Biochemist: What surface does this minibinder cover on its target, a DUF7868 domain-containing protein?

The target is: MTDSTNATGPGRSLRVIAASDAPILVQRDGVAVPLRIDRAAVVALASEQAAHAGDGSLFRFYLMLERVRGTHDATVLQAFLRTQGATQAGHSQDTYLASVGLFGLRRASADDAGEGLLYYLDVTSHAALLQGAIALAEAHLRVSIRPRQALPGGVAIDIGRISICVEHVDA

The starting binder is: MTREELERLIERIYEANVQFTRYVKRVRREFGPDMSAVVRAQARINREFVRRYSEIMRQLRAL

Predicted starting complex, target first:
Amino acid sequence: MTDSTNATGPGRSLRVIAASDAPILVQRDGVAVPLRIDRAAVVALASEQAAHAGDGSLFRFYLMLERVRGTHDATVLQAFLRTQGATQAGHSQDTYLASVGLFGLRRASADDAGEGLLYYLDVTSHAALLQGAIALAEAHLRVSIRPRQALPGGVAIDIGRISICVEHVDA
Amino acid sequence: MTREELERLIERIYEANVQFTRYVKRVRREFGPDMSAVVRAQARINREFVRRYSEIMRQLRAL
């Protein structure tokens, strides 16, 4: 009833639909990260998508990395969605989502007094995959973070939080 | 390109990435959550920096 009067233009806040709840340490070969699904946010997103079906609205999906710090300047990290068959332990499949270039990370980590860096990775092309995986999951969506080239010994990357967030962009 | 020239390009990518990432943090802090255009710009620029860095490293390995 009030749908059109509540619509706003570009620049709406991002809605977080899944997020990690502990700091992440990425070492040599990578790490698997559980993202706790916010079911209320997922329901709200689905309602919003339904309300705007066919009106030219777009929904953009991002993987957000917060408080990224490290001791190495030139690392590309790759993010994958990890799925596992319900009937057999050890069967998993990684689907590529996005890459992030942490260029200058060591310098930025030292200069920022420990605040770390913030990155948004566009994963809109995987929206259906992500929403499908969220619908099938009980509590967590699993994301694997891997350096494209193995990190040297003694090198690690800290990530304070990884989350999936969605932007509604009006027509 | 020479090795020295390629290494200078890498340093420029480092500098630009750090400066842009700091800008994004500043915008988020000063303007709050209504920063959609800046978020989209960062995502696009990140893809471009990864592409450029990968090409530079390919050329360096060929030397």

Structural biologist: Its two helices cover several strands, neighboring loops and a short helical stretch. The first lies over target Phe103 and reaches the acidic Asp111, Asp112 and Glu115. The second runs across target Tyr62 and Tyr120 back toward Phe103. All structures and outcomes here come from computation, not measurement.

Biochemist: The first trial is Phe20Tyr, at a first-helix position without steady target contact. What happens?

Structural biologist: It is computed to be neutral. Tyrosine finds no partner either, so the template, our best design so far, remains the starting binder.

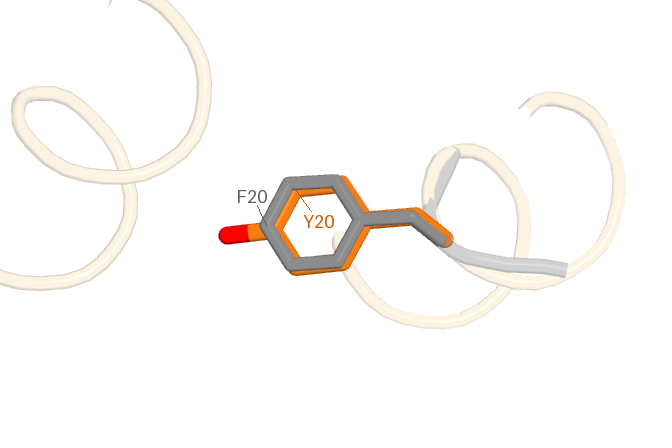
Phe20Tyr is shown with the old side chain gray and the new orange; target residues, otherwise blue, are too distant to appear. In every panel, a dashed line is a polar contact in that particular model; a bond that most other predictions lack is treated as absent in the text.

Biochemist: And Met35Glu, in the binder's loop, where methionine grazes target Tyr120?

Structural biologist: It is predicted to be tolerated, without gain. Glutamate makes no lasting contact and is not kept.

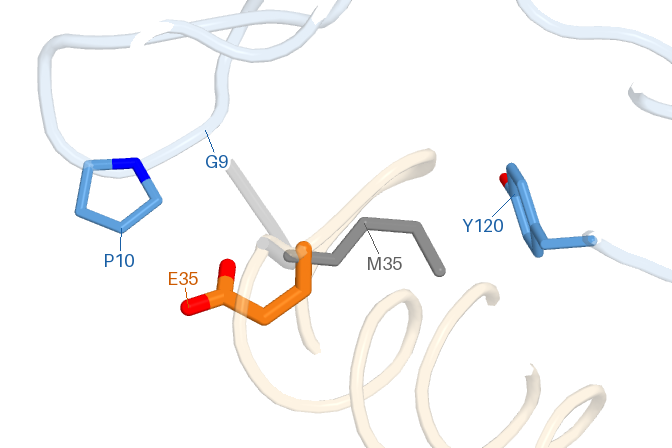
Met35Glu appears with target Gly9, Pro10 and Tyr120.

Biochemist: What about Thr21Arg/Met35Glu? Binder Thr21 rests against target Leu117.

Structural biologist: The pair is computed to be unfavorable. Arg21 meets target Tyr119 while Glu35 stays unpaired. Binder Asn17 loses its hydrogen bond to target Gly101, and binder Lys25 its salt bridge to Glu115, which may explain the cost.

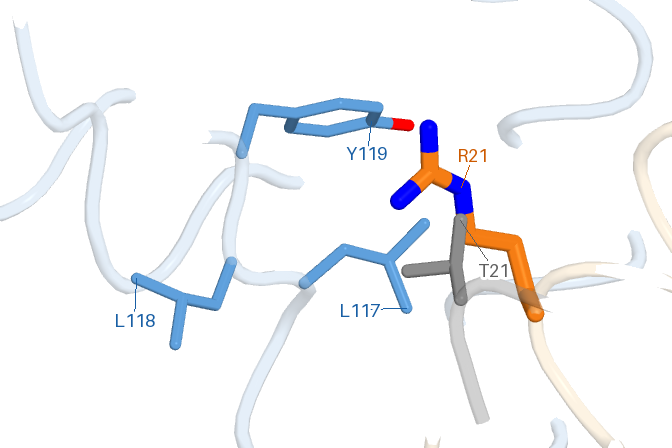
Thr21Arg appears with target Leu117, Leu118 and Tyr119.

Biochemist: Arg40Gln/Asn46Tyr alters the second helix. Arg40 touches target Arg60 and pairs with Glu167; Asn46 hydrogen-bonds to the target backbone at Ser99 and Gly101.

Structural biologist: This is predicted to be severely damaging, and the binder cannot be placed reliably. Losing the charge or crowding the backbone could each be responsible.

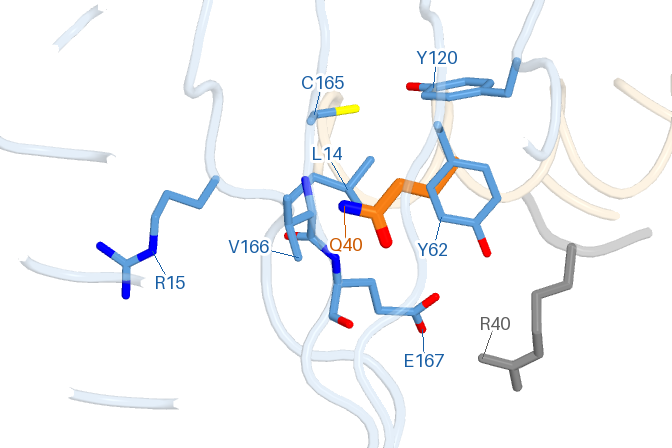
Arg40Gln is overlaid on the earlier pose near target Tyr62, Tyr120 and Glu167.

Biochemist: How does Arg22Trp/Pro33Thr fare? Arg22 pairs with target Asp111, and the loop's Pro33 touches target Ser13.

Structural biologist: It is computed to be neutral and is not kept. Trp22 lies against target Ala108 and Asp111, perhaps offsetting the lost salt bridge, while Thr33 only skims the target.

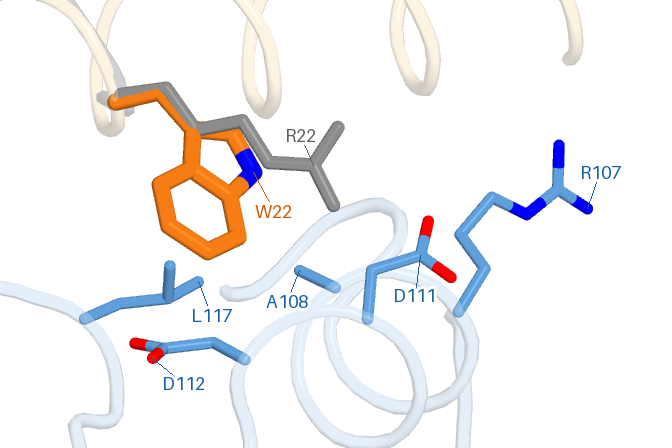
Arg22Trp appears with target Arg107, Ala108 and Asp111.

Biochemist: And Ser36Pro/Val39Ala? Ser36 touches target Gly11 and hydrogen-bonds to Glu167; Val39 sits against target Tyr62 and Tyr120.

Structural biologist: Predicted to be advantageous, this becomes the template. Pro36 contacts target Gly11, Leu14 and Glu167, and Ala39 retains both tyrosines. Proline may suit the start of the second helix, though neither mutation can be credited alone.

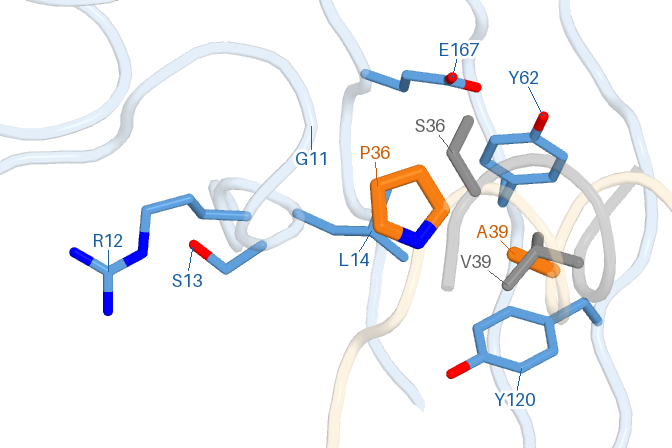
Ser36Pro/Val39Ala appears with target Leu14, Tyr62, Tyr120 and Glu167.

Biochemist: Thr21Arg/Arg26Ala replaces the threonine on target Leu117 and an arginine without a steady partner.

Structural biologist: That is computed to be unfavorable. Arg21 adds target Tyr119 and a hydrogen bond to the Leu118 backbone, but binder Val18, Arg40 and Gln42 lose packing, possibly outweighing the gain.

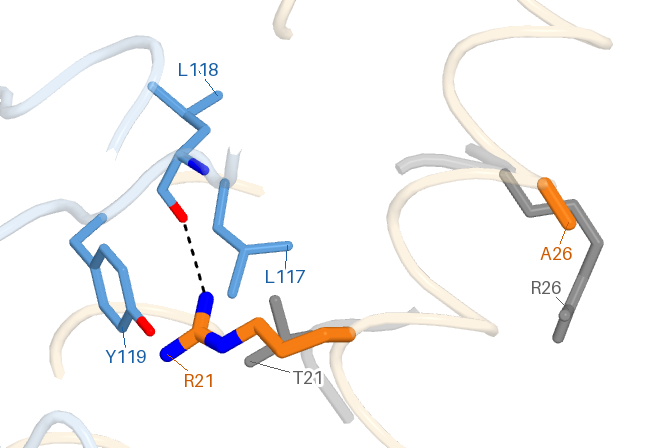
Thr21Arg/Arg26Ala appears with target Leu117, Leu118 and Tyr119.

Biochemist: What of Tyr14Leu/Val18Gln? In the first helix, Tyr14 covers target Asp73, Ala74, Phe103, Gly104 and Arg107, and Val18 meets target Gly104, Arg107 and Ala108.

Structural biologist: It is predicted to be highly damaging, with no dependable binding arrangement. Removing a broad ring while making its neighbor polar probably spoils the fit.

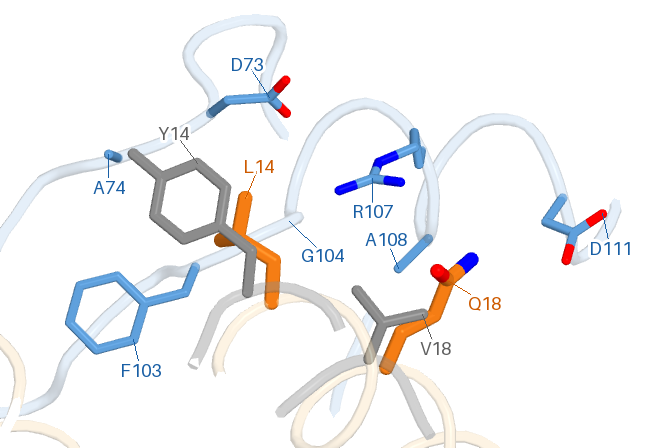
Tyr14Leu/Val18Gln appears with target Phe103, Gly104 and Arg107.

Biochemist: And Ala43Glu/Arg47Lys, in the second helix? Ala43 touches target Asp122, which Arg47 just brushes.

Structural biologist: The result is computed to be unfavorable. Lys47 has no steady contact, and Glu43 reaches target Tyr120 and Leu121 but sits close to Asp122, suggesting repulsion between negative charges.

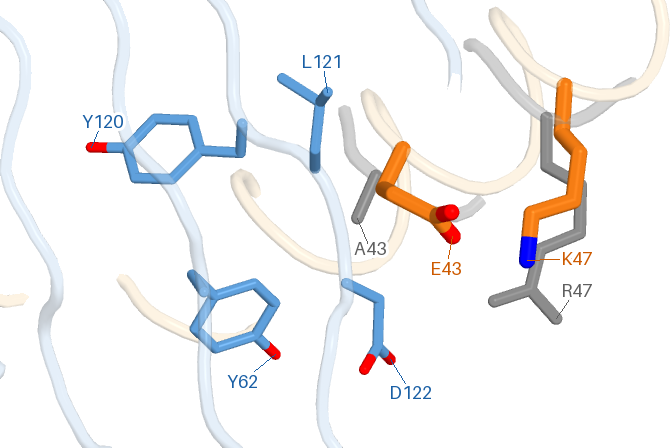
Ala43Glu/Arg47Lys appears with target Tyr120, Leu121 and Asp122.

Biochemist: What does Phe20Tyr do on this template, where Phe20 still lacks a partner?

Structural biologist: It is predicted to be tolerated, but is not adopted. Tyr20 stays off the target, and binder Gln42 loses a hydrogen bond to target Leu118 without evident cost.

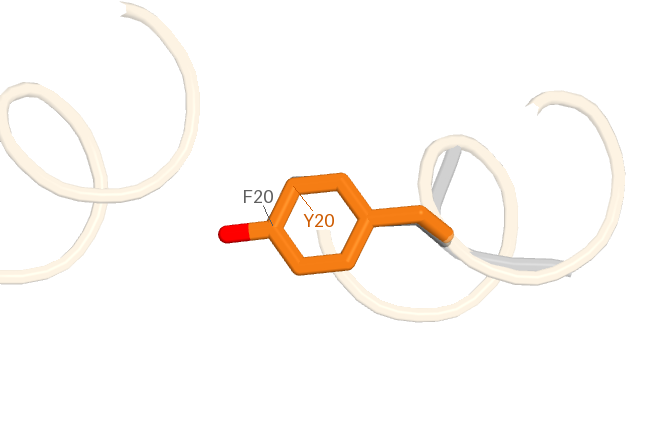
Phe20Tyr appears with no target residue nearby.

Biochemist: How about Ala39Ile, against target Tyr62 and Tyr120?

Structural biologist: This mutation is computed to be favorable and joins the template. Isoleucine keeps both tyrosines and adds target Leu14, probably filling this hydrophobic patch better. Binder Asn17 also gains a hydrogen bond to target Tyr119, and binder Met35 settles against Tyr120.

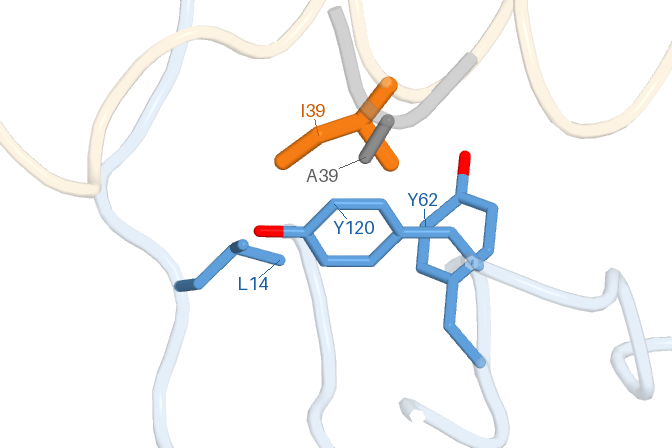
Ala39Ile appears with target Leu14, Tyr62 and Tyr120.

Biochemist: Glu11Gly/Ile39Tyr replaces that isoleucine and a glutamate paired with target Arg107.

Structural biologist: Together they are predicted to be very damaging. The salt bridge disappears, Tyr39 misses target Tyr62, and binder Tyr14 loses some packing. The ring may be too bulky, or glycine may loosen the first helix.

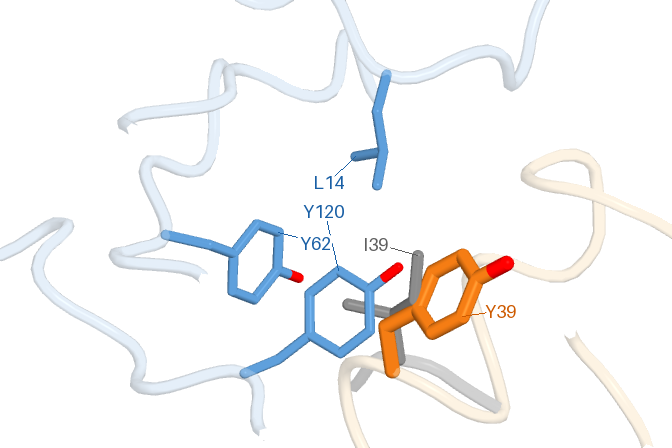
Ile39Tyr appears with target Leu14, Tyr62 and Tyr120.

Biochemist: And Phe20Tyr, still away from the target, with Ile39 in place?

Structural biologist: Here it is computed to be unfavorable. Binder Tyr14, Met35 and Tyr53 lose contacts, but Tyr20 makes none itself, so the cause is unclear.

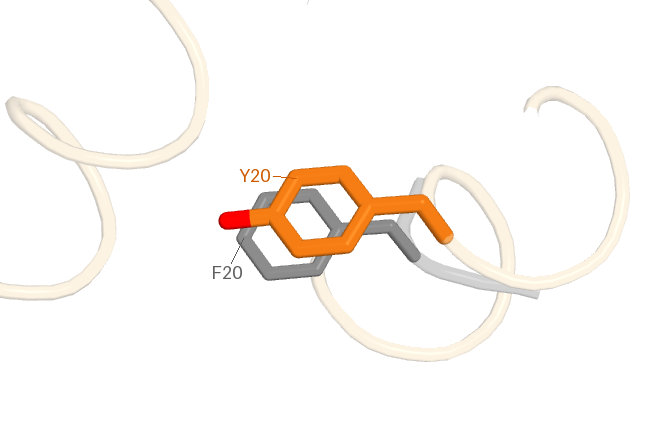
Phe20Tyr appears with no target residue in range.

Biochemist: What does Thr21Arg/Met35Glu do now? The old residues lie against target Leu117 and Tyr120, respectively.

Structural biologist: The pair is predicted to be advantageous and enters the template. Arg21 spans target Leu117 and Tyr119 and hydrogen-bonds to the Leu118 backbone, while Glu35 pairs with target Arg12. Given its cost on the starting binder, Pro36 and Ile39 may be positioning the loop to allow that salt bridge.

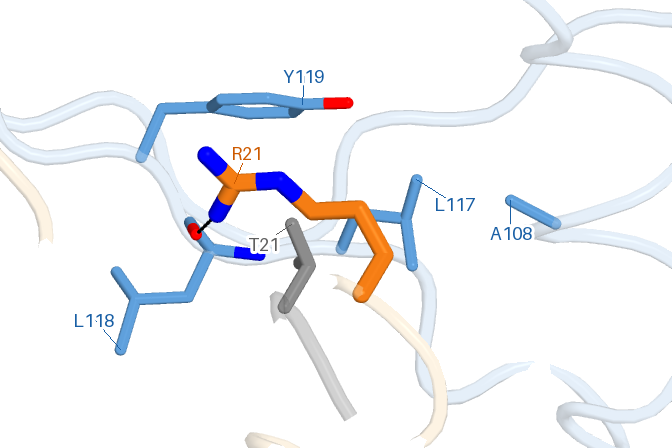
Thr21Arg appears with target Ala108, Leu117, Leu118 and Tyr119.

Biochemist: And Lys25Asp? This first-helix lysine pairs with target Asp112, touches Leu117 and hydrogen-bonds to the Ala108 backbone.

Structural biologist: It is computed to be strongly unfavorable. Aspartate holds none of those contacts, probably being too short and repelled by the acidic loop.

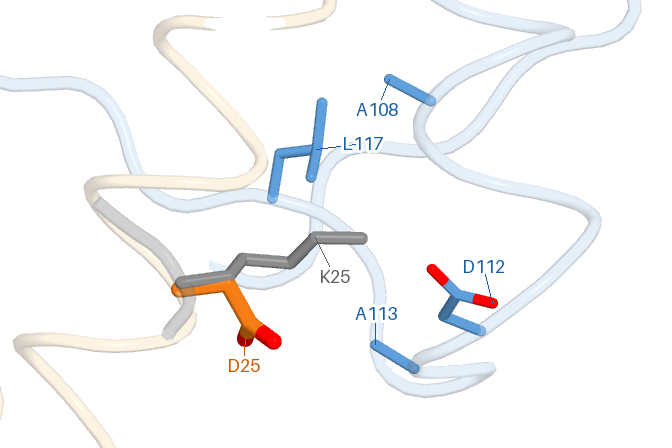
Lys25Asp appears with target Ala108, Asp112 and Leu117.

Biochemist: Arg22Tyr/Arg29Val changes the partners of target Asp111 and Glu115, respectively.

Structural biologist: That is predicted to be severely damaging. Tyr22 touches target Asp111 and hydrogen-bonds to the Arg107 backbone, while Val29 has no partner. Both salt bridges vanish, along with binder Glu35's, which likely accounts for the drop.

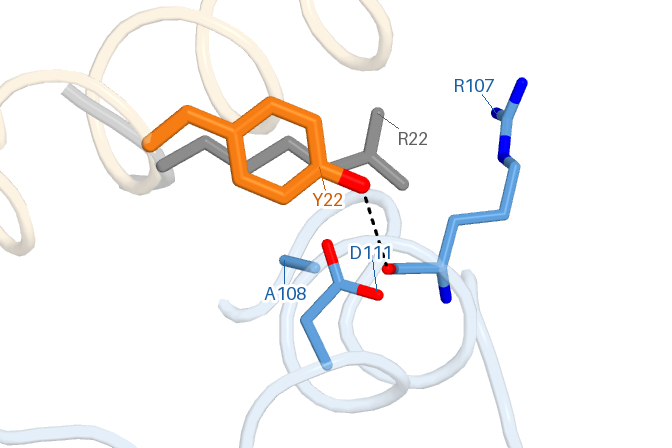
Arg22Tyr appears with target Arg107, Ala108 and Asp111.

Biochemist: What about Ile13Val/Arg22Ser? Ile13 leans on target Phe103, and Arg22 pairs with target Asp111.

Structural biologist: This trial is computed to be highly unfavorable, yielding no trustworthy placement. Reduced packing and lost charge may both contribute.

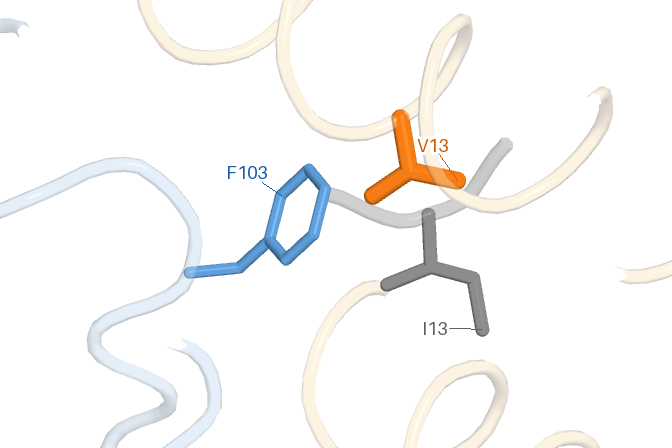
Ile13Val appears with target Phe103.

Biochemist: And Pro36Asn? The proline now only grazes target Ser13 and Glu167.

Structural biologist: It is predicted to be very damaging, leaving the binder's position uncertain. Such light contacts hardly explain that, so proline's rigidity may be what matters.

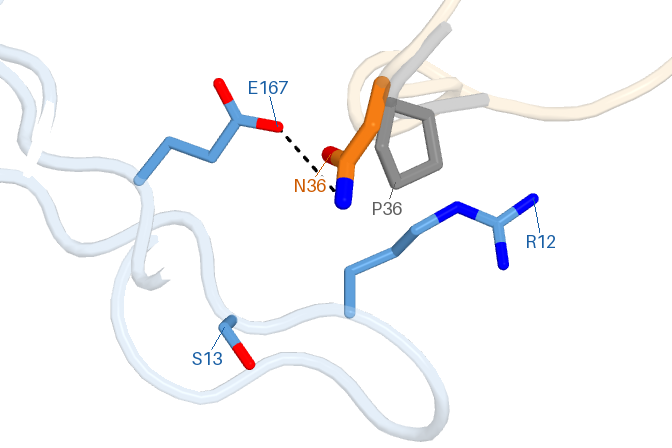
Pro36Asn appears with target Arg12, Ser13 and Glu167.

Biochemist: Which design is best overall?

Structural biologist: The one carrying Thr21Arg/Met35Glu/Ser36Pro/Val39Ile is computed to be far more favorable than the start, with a confidently modelled interface.

Its sequence is: MTREELERLIERIYEANVQFRRYVKRVRREFGPDEPAVIRAQARINREFVRRYSEIMRQLRAL

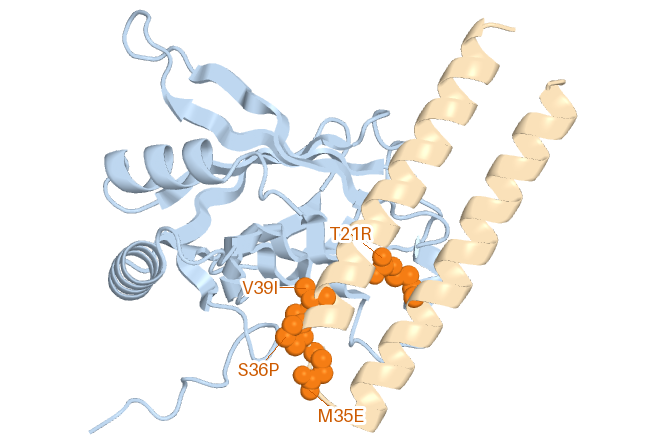
The final complex shows the target pale blue, the binder pale orange and the changed side chains as orange spheres.

Biochemist: So what does this target want from a binder?

Structural biologist: The predictions favor hydrophobic and aromatic side chains around target Phe103 and Gly104, supplied by binder Ile13, Tyr14, Val18, Phe49 and Tyr53. Binder Asn17 and Asn46 provide amides that hydrogen-bond to the target backbone. Isoleucine at binder position 39 suits the patch of target Leu14, Tyr62 and Tyr120, with proline at 36 starting that helix.

They also favor complementary charges: binder Arg22, Lys25 and Arg29 face the acidic loop, and binder Arg40 faces target Glu167, although position 22 accepts tryptophan in one combination. Binder Arg21 and Glu35 help as a pair once Pro36 and Ile39 are present.

They disfavor aspartate at binder position 25 and asparagine at 36. Less certainly, because the evidence comes from paired mutations, they also argue against an acid at 43, bulky rings at 39 or 46, and trimming the side chains around target Phe103.